# Mutating a minibinder against salivary protein SP01

The target is the 14.2 kDa salivary protein SP01 from Phlebotomus argentipes.

Target sequence, possibly a single domain: MKQLSFILLVVAALTLESNASSPKEICEKRHQDDDICVTYCEYSYYGFTNDEFKLDDEHINKLKDVLLNFEAIKDNEVDKTVAHLKKCANEAKAKQASDNTRKNCYSIVHYQRCAYVNDIFTFSAYDEAIRKNAATISITIRK

Starting minibinder: QPQFSMPYFYLREAERLAKQTKDGELSEMIEEYKAGKMTKEQFDEFMKELFKFLDDNGFFDEFDV

Predicted starting complex, target first:
Amino acid sequence: MKQLSFILLVVAALTLESNASSPKEICEKRHQDDDICVTYCEYSYYGFTNDEFKLDDEHINKLKDVLLNFEAIKDNEVDKTVAHLKKCANEAKAKQASDNTRKNCYSIVHYQRCAYVNDIFTFSAYDEAIRKNAATISITIRK
Amino acid sequence: QPQFSMPYFYLREAERLAKQTKDGELSEMIEEYKAGKMTKEQFDEFMKELFKFLDDNGFFDEFDV
């Protein structure tokens, strides 16, 4: 009686899960029970950090490249942007602890908040650049 | 429907603290954000005020120890 309805529900669920999902959508689903790690999860997918909460030059430059490529900053603003992101990364690293995942997740929240607050680019420009970068990322969701 | 992205935990905590402190101006901006009624300029100013509000109310302090 419900076999066709069940198949349609399963197909719909698989279709939703197989759609190209943004890192934001995947990370919000993965961390729905404790959302403080969502930013860390997203930043890891973007290459702005890694599975050890690192914020080294390669990670800082990846964020800068996204801002430049998607026009949140101009070429002549790159050096100021990197300097600002390095300051934010140093503040975040000072908050980290080797045995506390939630604290390290909050350090990435701090990094994001610090990066947002500047006189070079706006929140809306940052948000647009991140969303455009996310659209170029194909992430397969397990069924 | 918001036009701009924000991590849900910022919004959740801002709503809770705005009610707790009875901040009517912040509450109104939160509702405009959720309704998708903000211009880029309004969103940029909202985010500045939101982060200041969360910082002033200690949202970020628990992770400084």

All structures and effects on binding described here come from computation, not from experiment.

## Step 1: D44N

If D44N were made, binding would be expected to be severely compromised. In the parent, the best design so far, Asp44 of binder helix 3 rests against the target's Thr122 and hydrogen bonds to the backbone of Phe123 and Ser124 and to the Ser124 side chain. The variant cannot be placed reliably on the target. Asparagine is nearly the same size but is neutral and swaps an acceptor for a donor, which suggests that the site needs a carboxylate.

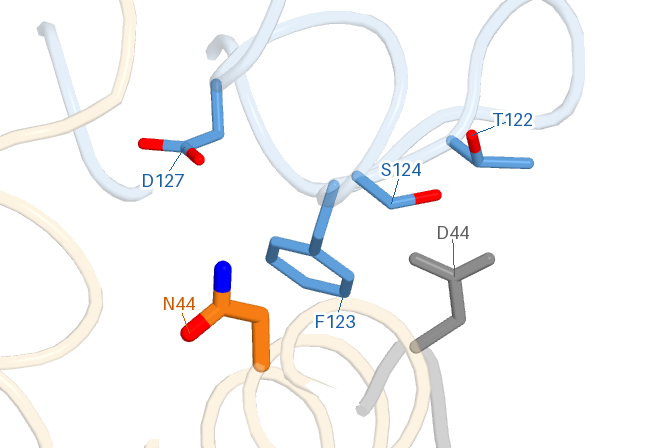
D44N overlaid on the parent's pose, with the old side chain in gray, the new one in orange and target residues Thr122, Phe123 and Ser124 in blue. Each close-up shows one of several predicted models, with close polar atoms joined by dashes; the text counts only contacts that most of the models share.

## Step 2: Y10V

Y10V, when compared with the parent, produces equivalent predicted binding. Tyr10 in binder helix 1 lies against the target's Val109 and hydrogen bonds to its backbone, whereas the shorter valine makes no lasting contact. Those interactions apparently add little. The parent keeps its tyrosine.

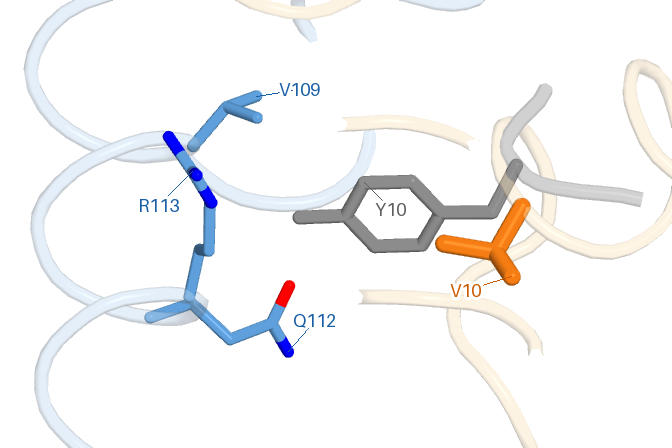
Y10V beside target residues Val109, Gln112 and Arg113.

## Step 3: P7V

P7V is likely a wash. Pro7, in the loop before binder helix 1, only grazes the target's Lys24, Thr39 and Gln112, and valine still grazes the last two. At the binder's far end, the backbone of Val65 loses its hydrogen bond to target Lys103 with no evident cost. Pro7 stays.

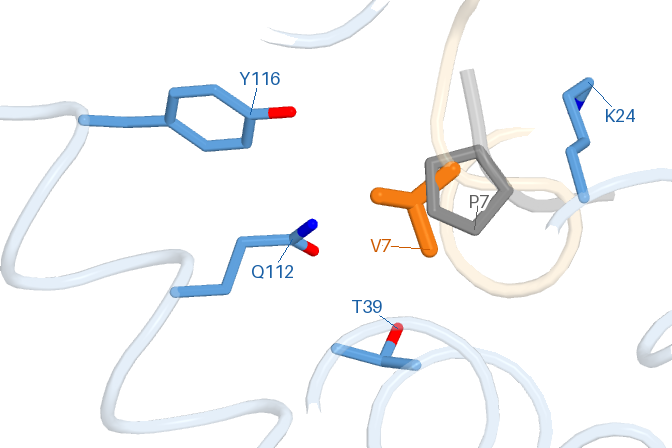
P7V among target residues Lys24, Thr39, Gln112 and Tyr116.

## Step 4: D55V

What D55V does to predicted binding is essentially nothing. Asp55 in binder helix 3 has no consistent partner on the target, and valine merely brushes Arg113. The position seems too peripheral for this swap to matter, and the parent is unchanged.

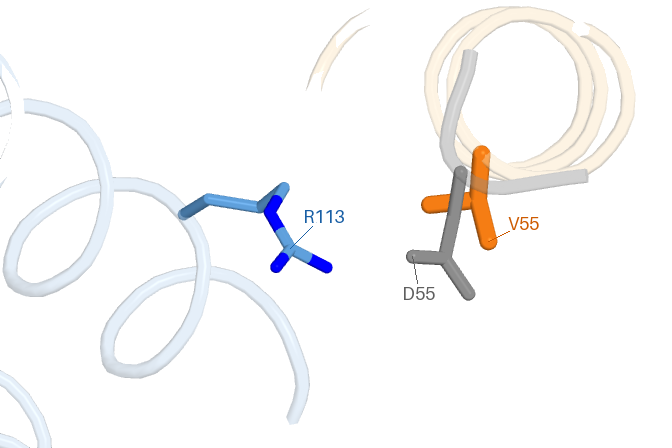
D55V near the target's Arg113.

## Step 5: S5Y and M47W

The variant with S5Y and M47W is predicted to bind less strongly than the parent. In the binder's opening loop, Tyr5 keeps the serine's contact with target Lys24 and backbone hydrogen bond to Asp127, and also leans on Asp127. In helix 3, Trp47 reaches the target's Tyr116 as well as Phe123, which Met47 already touches. The added contacts do not explain the decline, and neither mutation can be singled out. Both are dropped.

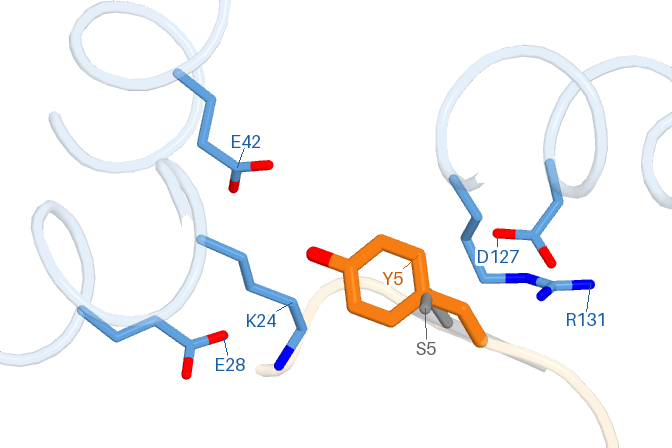
S5Y with target residues Lys24, Glu28, Asp127 and Arg131.

## Step 6: D64E

If D64E were made, predicted binding would be essentially untouched. Asp64, in the binder's tail, forms a salt bridge with the target's Lys95, and glutamate preserves it. A flexible tail and a long lysine can plausibly absorb the extra methylene. The bond from binder Val65 to Lys103 disappears again, and the parent retains Asp64.

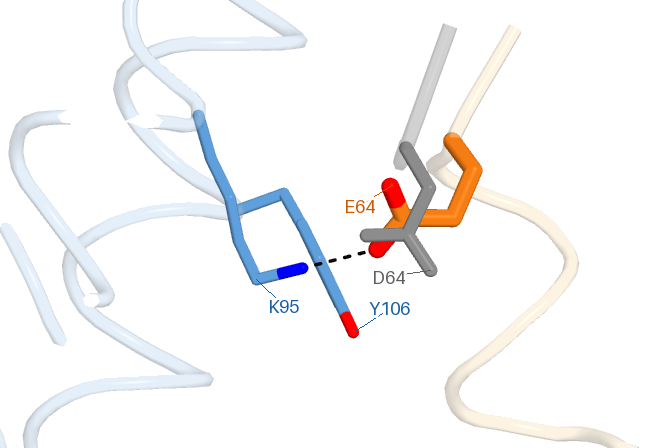
D64E beside target residues Lys95 and Tyr106.

## Step 7: D44M

D44M, when compared with the parent, produces far looser predicted binding. Methionine cannot reproduce the aspartate's hydrogen bonds to the target's Phe123 and Ser124, and no dependable binding arrangement emerges. As with asparagine, the likely cause is removal of the carboxylate, so Asp44 stays.

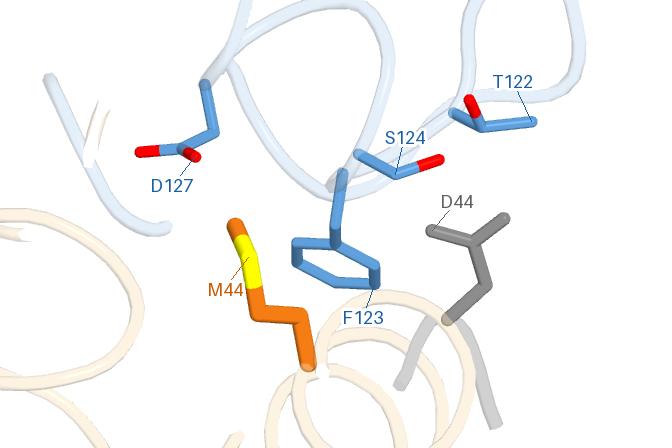
D44M overlaid on the parent's pose, near target residues Thr122, Phe123 and Ser124.

## Step 8: F43R

F43R is likely a setback. Phe43 in binder helix 3 sits against the target's Phe123 and Ser124, while arginine finds no stable partner. Binder Met47 gains a contact with target Tyr116, but this does not make up the difference. A charged, flexible side chain is presumably a poor substitute for a ring on this aromatic patch, and the mutation is discarded.

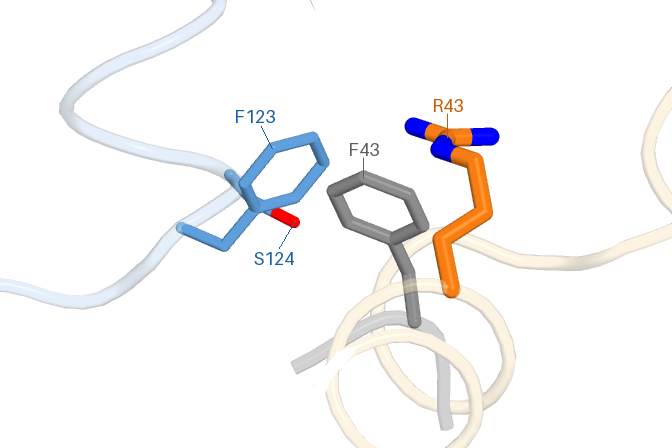
F43R facing target residues Phe123 and Ser124.

## Step 9: F9L

What F9L does to predicted binding is improve it. Phe9 in binder helix 1 contacts the target's Asp35, Ile36 and Val109. In this model leucine keeps the two hydrophobic partners and lets go of Asp35, while binder Val65 loses its bond to Lys103. A smaller aliphatic side chain may fit better against Ile36 and Val109, although the contacts alone do not establish why. The F9L variant becomes the parent.

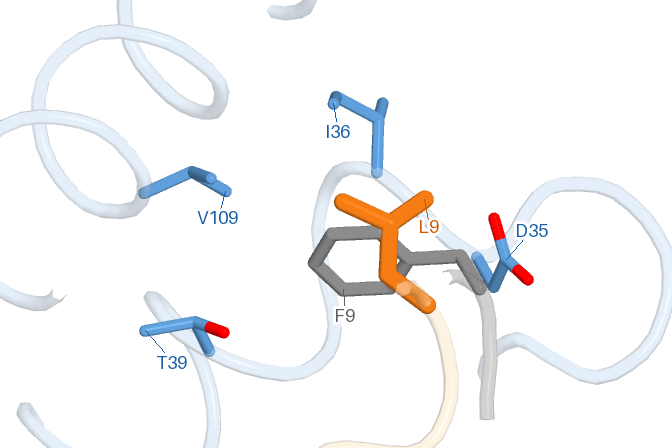
F9L among target residues Asp35, Ile36, Thr39 and Val109.

## Step 10: K40D

The K40D variant is predicted to bind about as strongly as the parent. In the current model, Lys40 of binder helix 3 touches the target's Ser124 and forms a salt bridge with Glu128. Aspartate keeps only the Ser124 contact. Since even a charge reversal is tolerated, the bridge probably contributes little. Lys40 is retained.

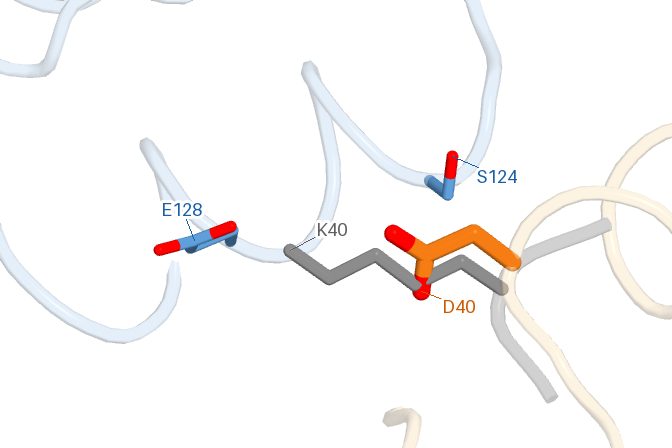
K40D near target residues Ser124 and Glu128.

## Step 11: K40L

If K40L were made, binding would be expected to suffer. Leucine gives up the bridge to target Glu128 and only skims Ser124, though binder Lys48 gains a contact with Phe123. Aspartate also lacks the bridge, so its loss is an unlikely explanation. More plausibly, the position needs a polar side chain that stays against Ser124. The parent is unchanged.

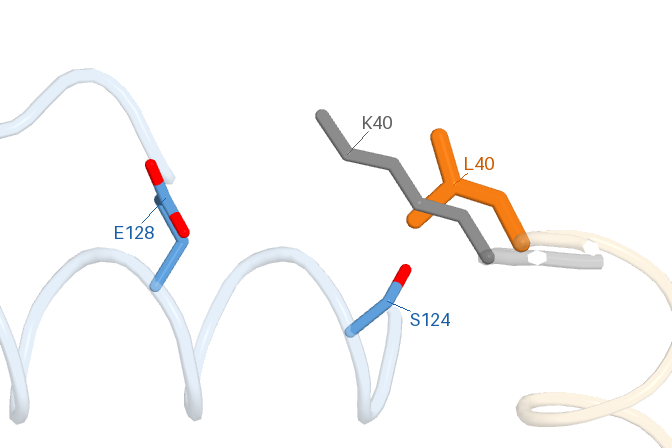
K40L near target residues Ser124 and Glu128.

## Step 12: F60Y and F63V

F60Y with F63V, when compared with the parent, produces looser predicted binding. Both lie in binder helix 4. Phe60 rests against target Arg113 and makes a backbone hydrogen bond to Tyr106, whereas Tyr60 bonds to Asp35 instead. Phe63 contacts the target's Ile36 and Tyr106, and valine holds neither.

The binder also loses the Tyr10 hydrogen bond to Gln112 and the salt bridges from Lys40 to Glu128 and from Asp64 to Lys95. Such scattered changes suggest a shifted pose, for which either mutation could be responsible. Neither is kept.

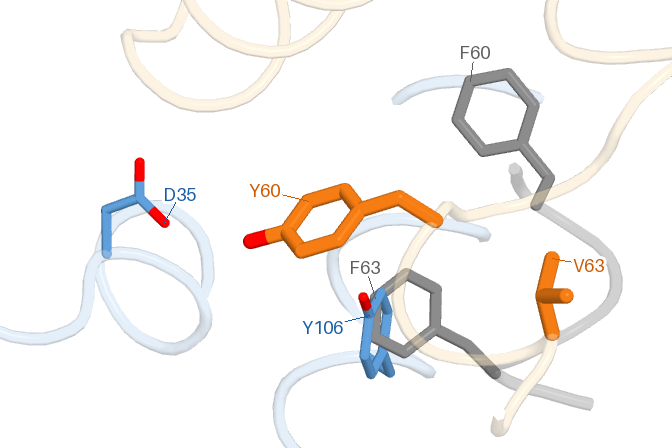
F60Y and F63V with target residues Asp35 and Tyr106, the parent binder overlaid on the new pose.

## Step 13: Y8R and F63L

Y8R with F63L is likely an improvement. Tyr8 in binder helix 1 simply lies against the target's Asp35. Arginine forms a salt bridge with that residue, runs alongside Glu28 and hydrogen bonds to the backbone of Glu28 and His31. A positive side chain rich in donors is a natural match for this acidic patch.

Leu63 preserves the phenylalanine's contacts with target Ile36 and Tyr106. Elsewhere, binder Asp64 gains contact with Tyr106, and binder Tyr10 no longer presses against Val109. The arginine offers an appealing explanation, but neither mutation is tested alone. Both enter the parent.

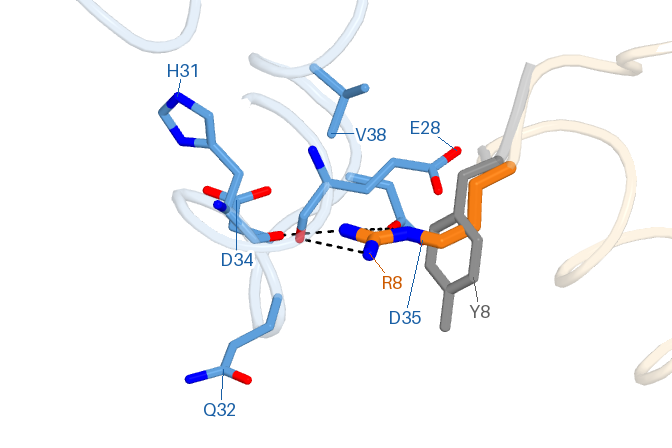
Y8R with target residues Glu28, His31, Gln32 and Asp35.

## Step 14: D44I and L63I

What D44I with L63I does to predicted binding is reduce it drastically. The variant has no trustworthy pose, so neither the Asp44 hydrogen bonds to target Phe123 and Ser124 nor the Leu63 contacts with Ile36 and Tyr106 can be followed. Given steps 1 and 7, removing Asp44 could account for the whole result, leaving the effect of L63I unknown. Both are dropped.

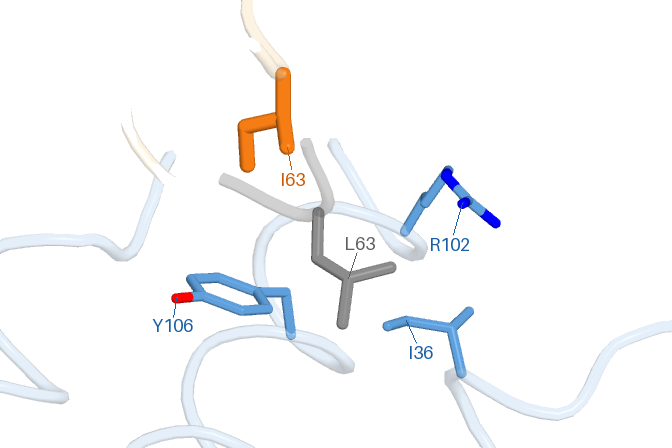
L63I overlaid on the parent's pose, near target residues Ile36, Arg102 and Tyr106.

## Step 15: M6Q and V65W

The variant with M6Q and V65W is predicted to bind less strongly than the parent. Gln6 keeps the backbone hydrogen bond that Met6 makes to target Lys24. At the binder's C-terminus, Val65 lightly touches Lys103, and tryptophan finds no regular partner.

Nearby interactions rearrange. Binder Arg8 trades its bonds to the Glu28 and His31 backbone for a salt bridge with Glu28, and Ser5 stops resting against Lys24, while Leu9 gains contact with Ile36 and Tyr10 bonds to the Val109 backbone. The trade may be unfavorable, but it cannot be assigned to one mutation. The parent stands.

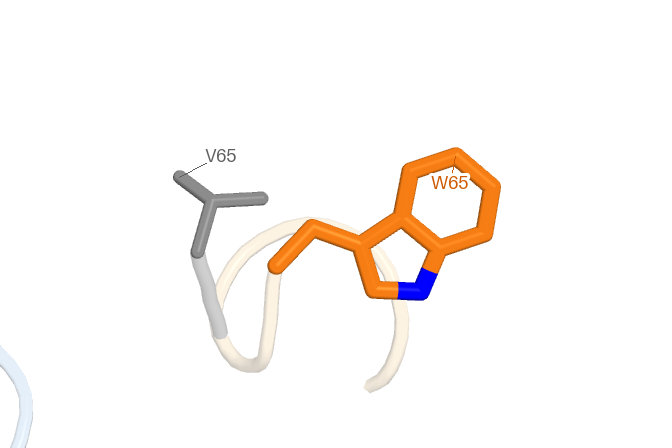
V65W, with no target residue close enough to be drawn.

## Step 16: F51L and F60Q

If F51L and F60Q were made together, predicted binding would be severely compromised. Leu51 in binder helix 3 retains the phenylalanine's contacts with target Arg113, Tyr116 and Phe123. Gln60 loses both the contact with Arg113 and the backbone hydrogen bond to Tyr106.

Binder Tyr10 gains interactions with Arg113 and Tyr116, but Ser5 loses its contact with Lys24, Lys40 its bridge to Glu128, and Leu63 its contact with Ile36. The local losses point toward position 60, though this pair alone cannot prove it. The variant is discarded.

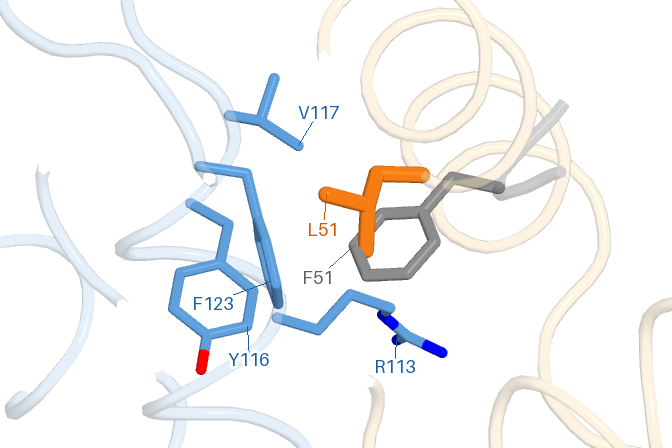
F51L among target residues Arg113, Tyr116, Val117 and Phe123.

## Step 17: L63V

L63V, when compared with the parent, produces looser predicted binding. Leucine spans the target's Ile36 and Tyr106, whereas valine only brushes Lys103. The neighboring binder residue, Asp64, loses its salt bridge with Lys95 and its contact with Tyr106. Valine is probably too short to hold this end of the binder in place, which agrees with step 12. Leu63 stays.

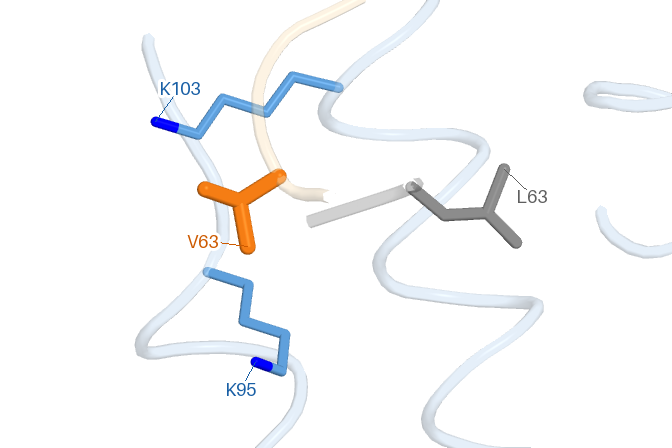
L63V with target residues Lys95 and Lys103, the parent binder overlaid on the new pose.

## Step 18: F51L

F51L on its own is likely an improvement. Leucine gives up the contact with target Arg113 but stays against Tyr116 and Phe123, and binder Tyr10 now reaches Tyr116 too. The smaller side chain may let its neighbors settle more closely around the target's rings. This result also implicates F60Q, alone or in combination, in the large decline of step 16. The F51L variant becomes the parent.

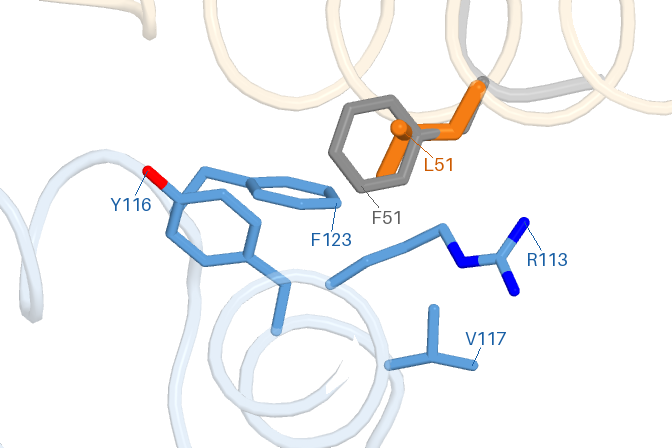
F51L among target residues Arg113, Tyr116, Val117 and Phe123.

## Step 19: R12E and V65T

What R12E with V65T does to predicted binding is essentially nothing. Arg12 in binder helix 1 forms a salt bridge with target Asp35, and glutamate puts a like charge there instead. Thr65 grazes the target's Arg102 where Val65 grazes Lys103. The contacts do not explain why the repulsion is tolerated, and the two mutations could offset each other. Neither is carried forward.

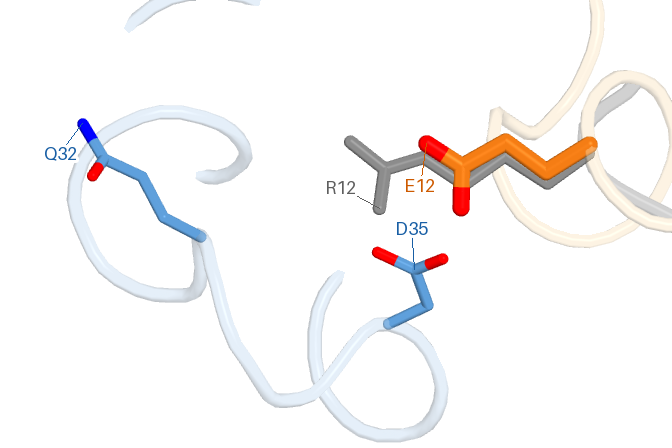
R12E near target residues Gln32 and Asp35.

## The final design

The best design is the variant from step 18. It carries Y8R, F9L, F51L and F63L, has a confidently modelled interface and is predicted to bind far better than the starting design.

Final sequence: QPQFSMPRLYLREAERLAKQTKDGELSEMIEEYKAGKMTKEQFDEFMKELLKFLDDNGFFDELDV

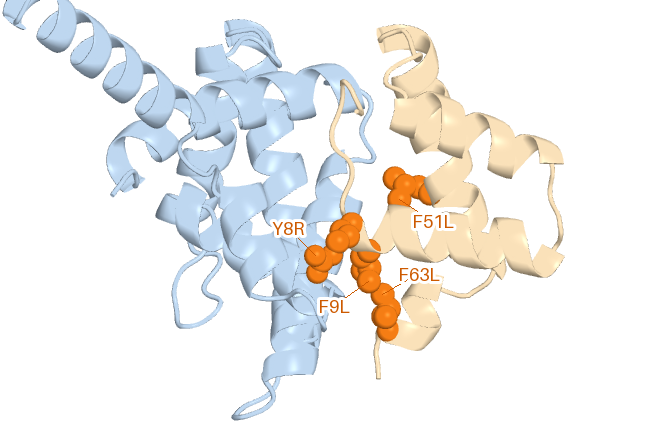
The final complex, with the target in pale blue, the binder in pale orange and the side chains that differ from the start as orange spheres.

## What this target wants from a binder

The predictions favor, above all, an aspartate at binder position 44, hydrogen bonded to the target around Ser124. Every replacement tried, even asparagine, leaves the pose unresolved. Around it they favor hydrophobic side chains over the target's Phe123 and Tyr116: phenylalanine rather than arginine at 43, and leucine rather than phenylalanine at 51, with Met47 between them. Binder position 40 accepts either charge but fares worse with leucine.

On binder helix 1, the models prefer leucine at 9, by the target's Val109. Arginine at 8 complements the acidic patch of Glu28 and Asp35, although its benefit is seen only together with F63L. On helix 4, they favor keeping Phe60 against target Arg113, and a side chain at 63 long enough to reach Ile36 and Tyr106, as leucine and phenylalanine do and valine does not.

Binder positions 7, 10, 55 and 64 tolerate the mutations tried, as do 12 and 65 when changed together. Extra bulk is no sure route to tighter predicted binding, since both variants that introduce tryptophan fare worse, each alongside a second mutation. Overall, the predictions favor preserving the carboxylate anchor and fitting moderately sized hydrophobic residues to the target's nonpolar patches.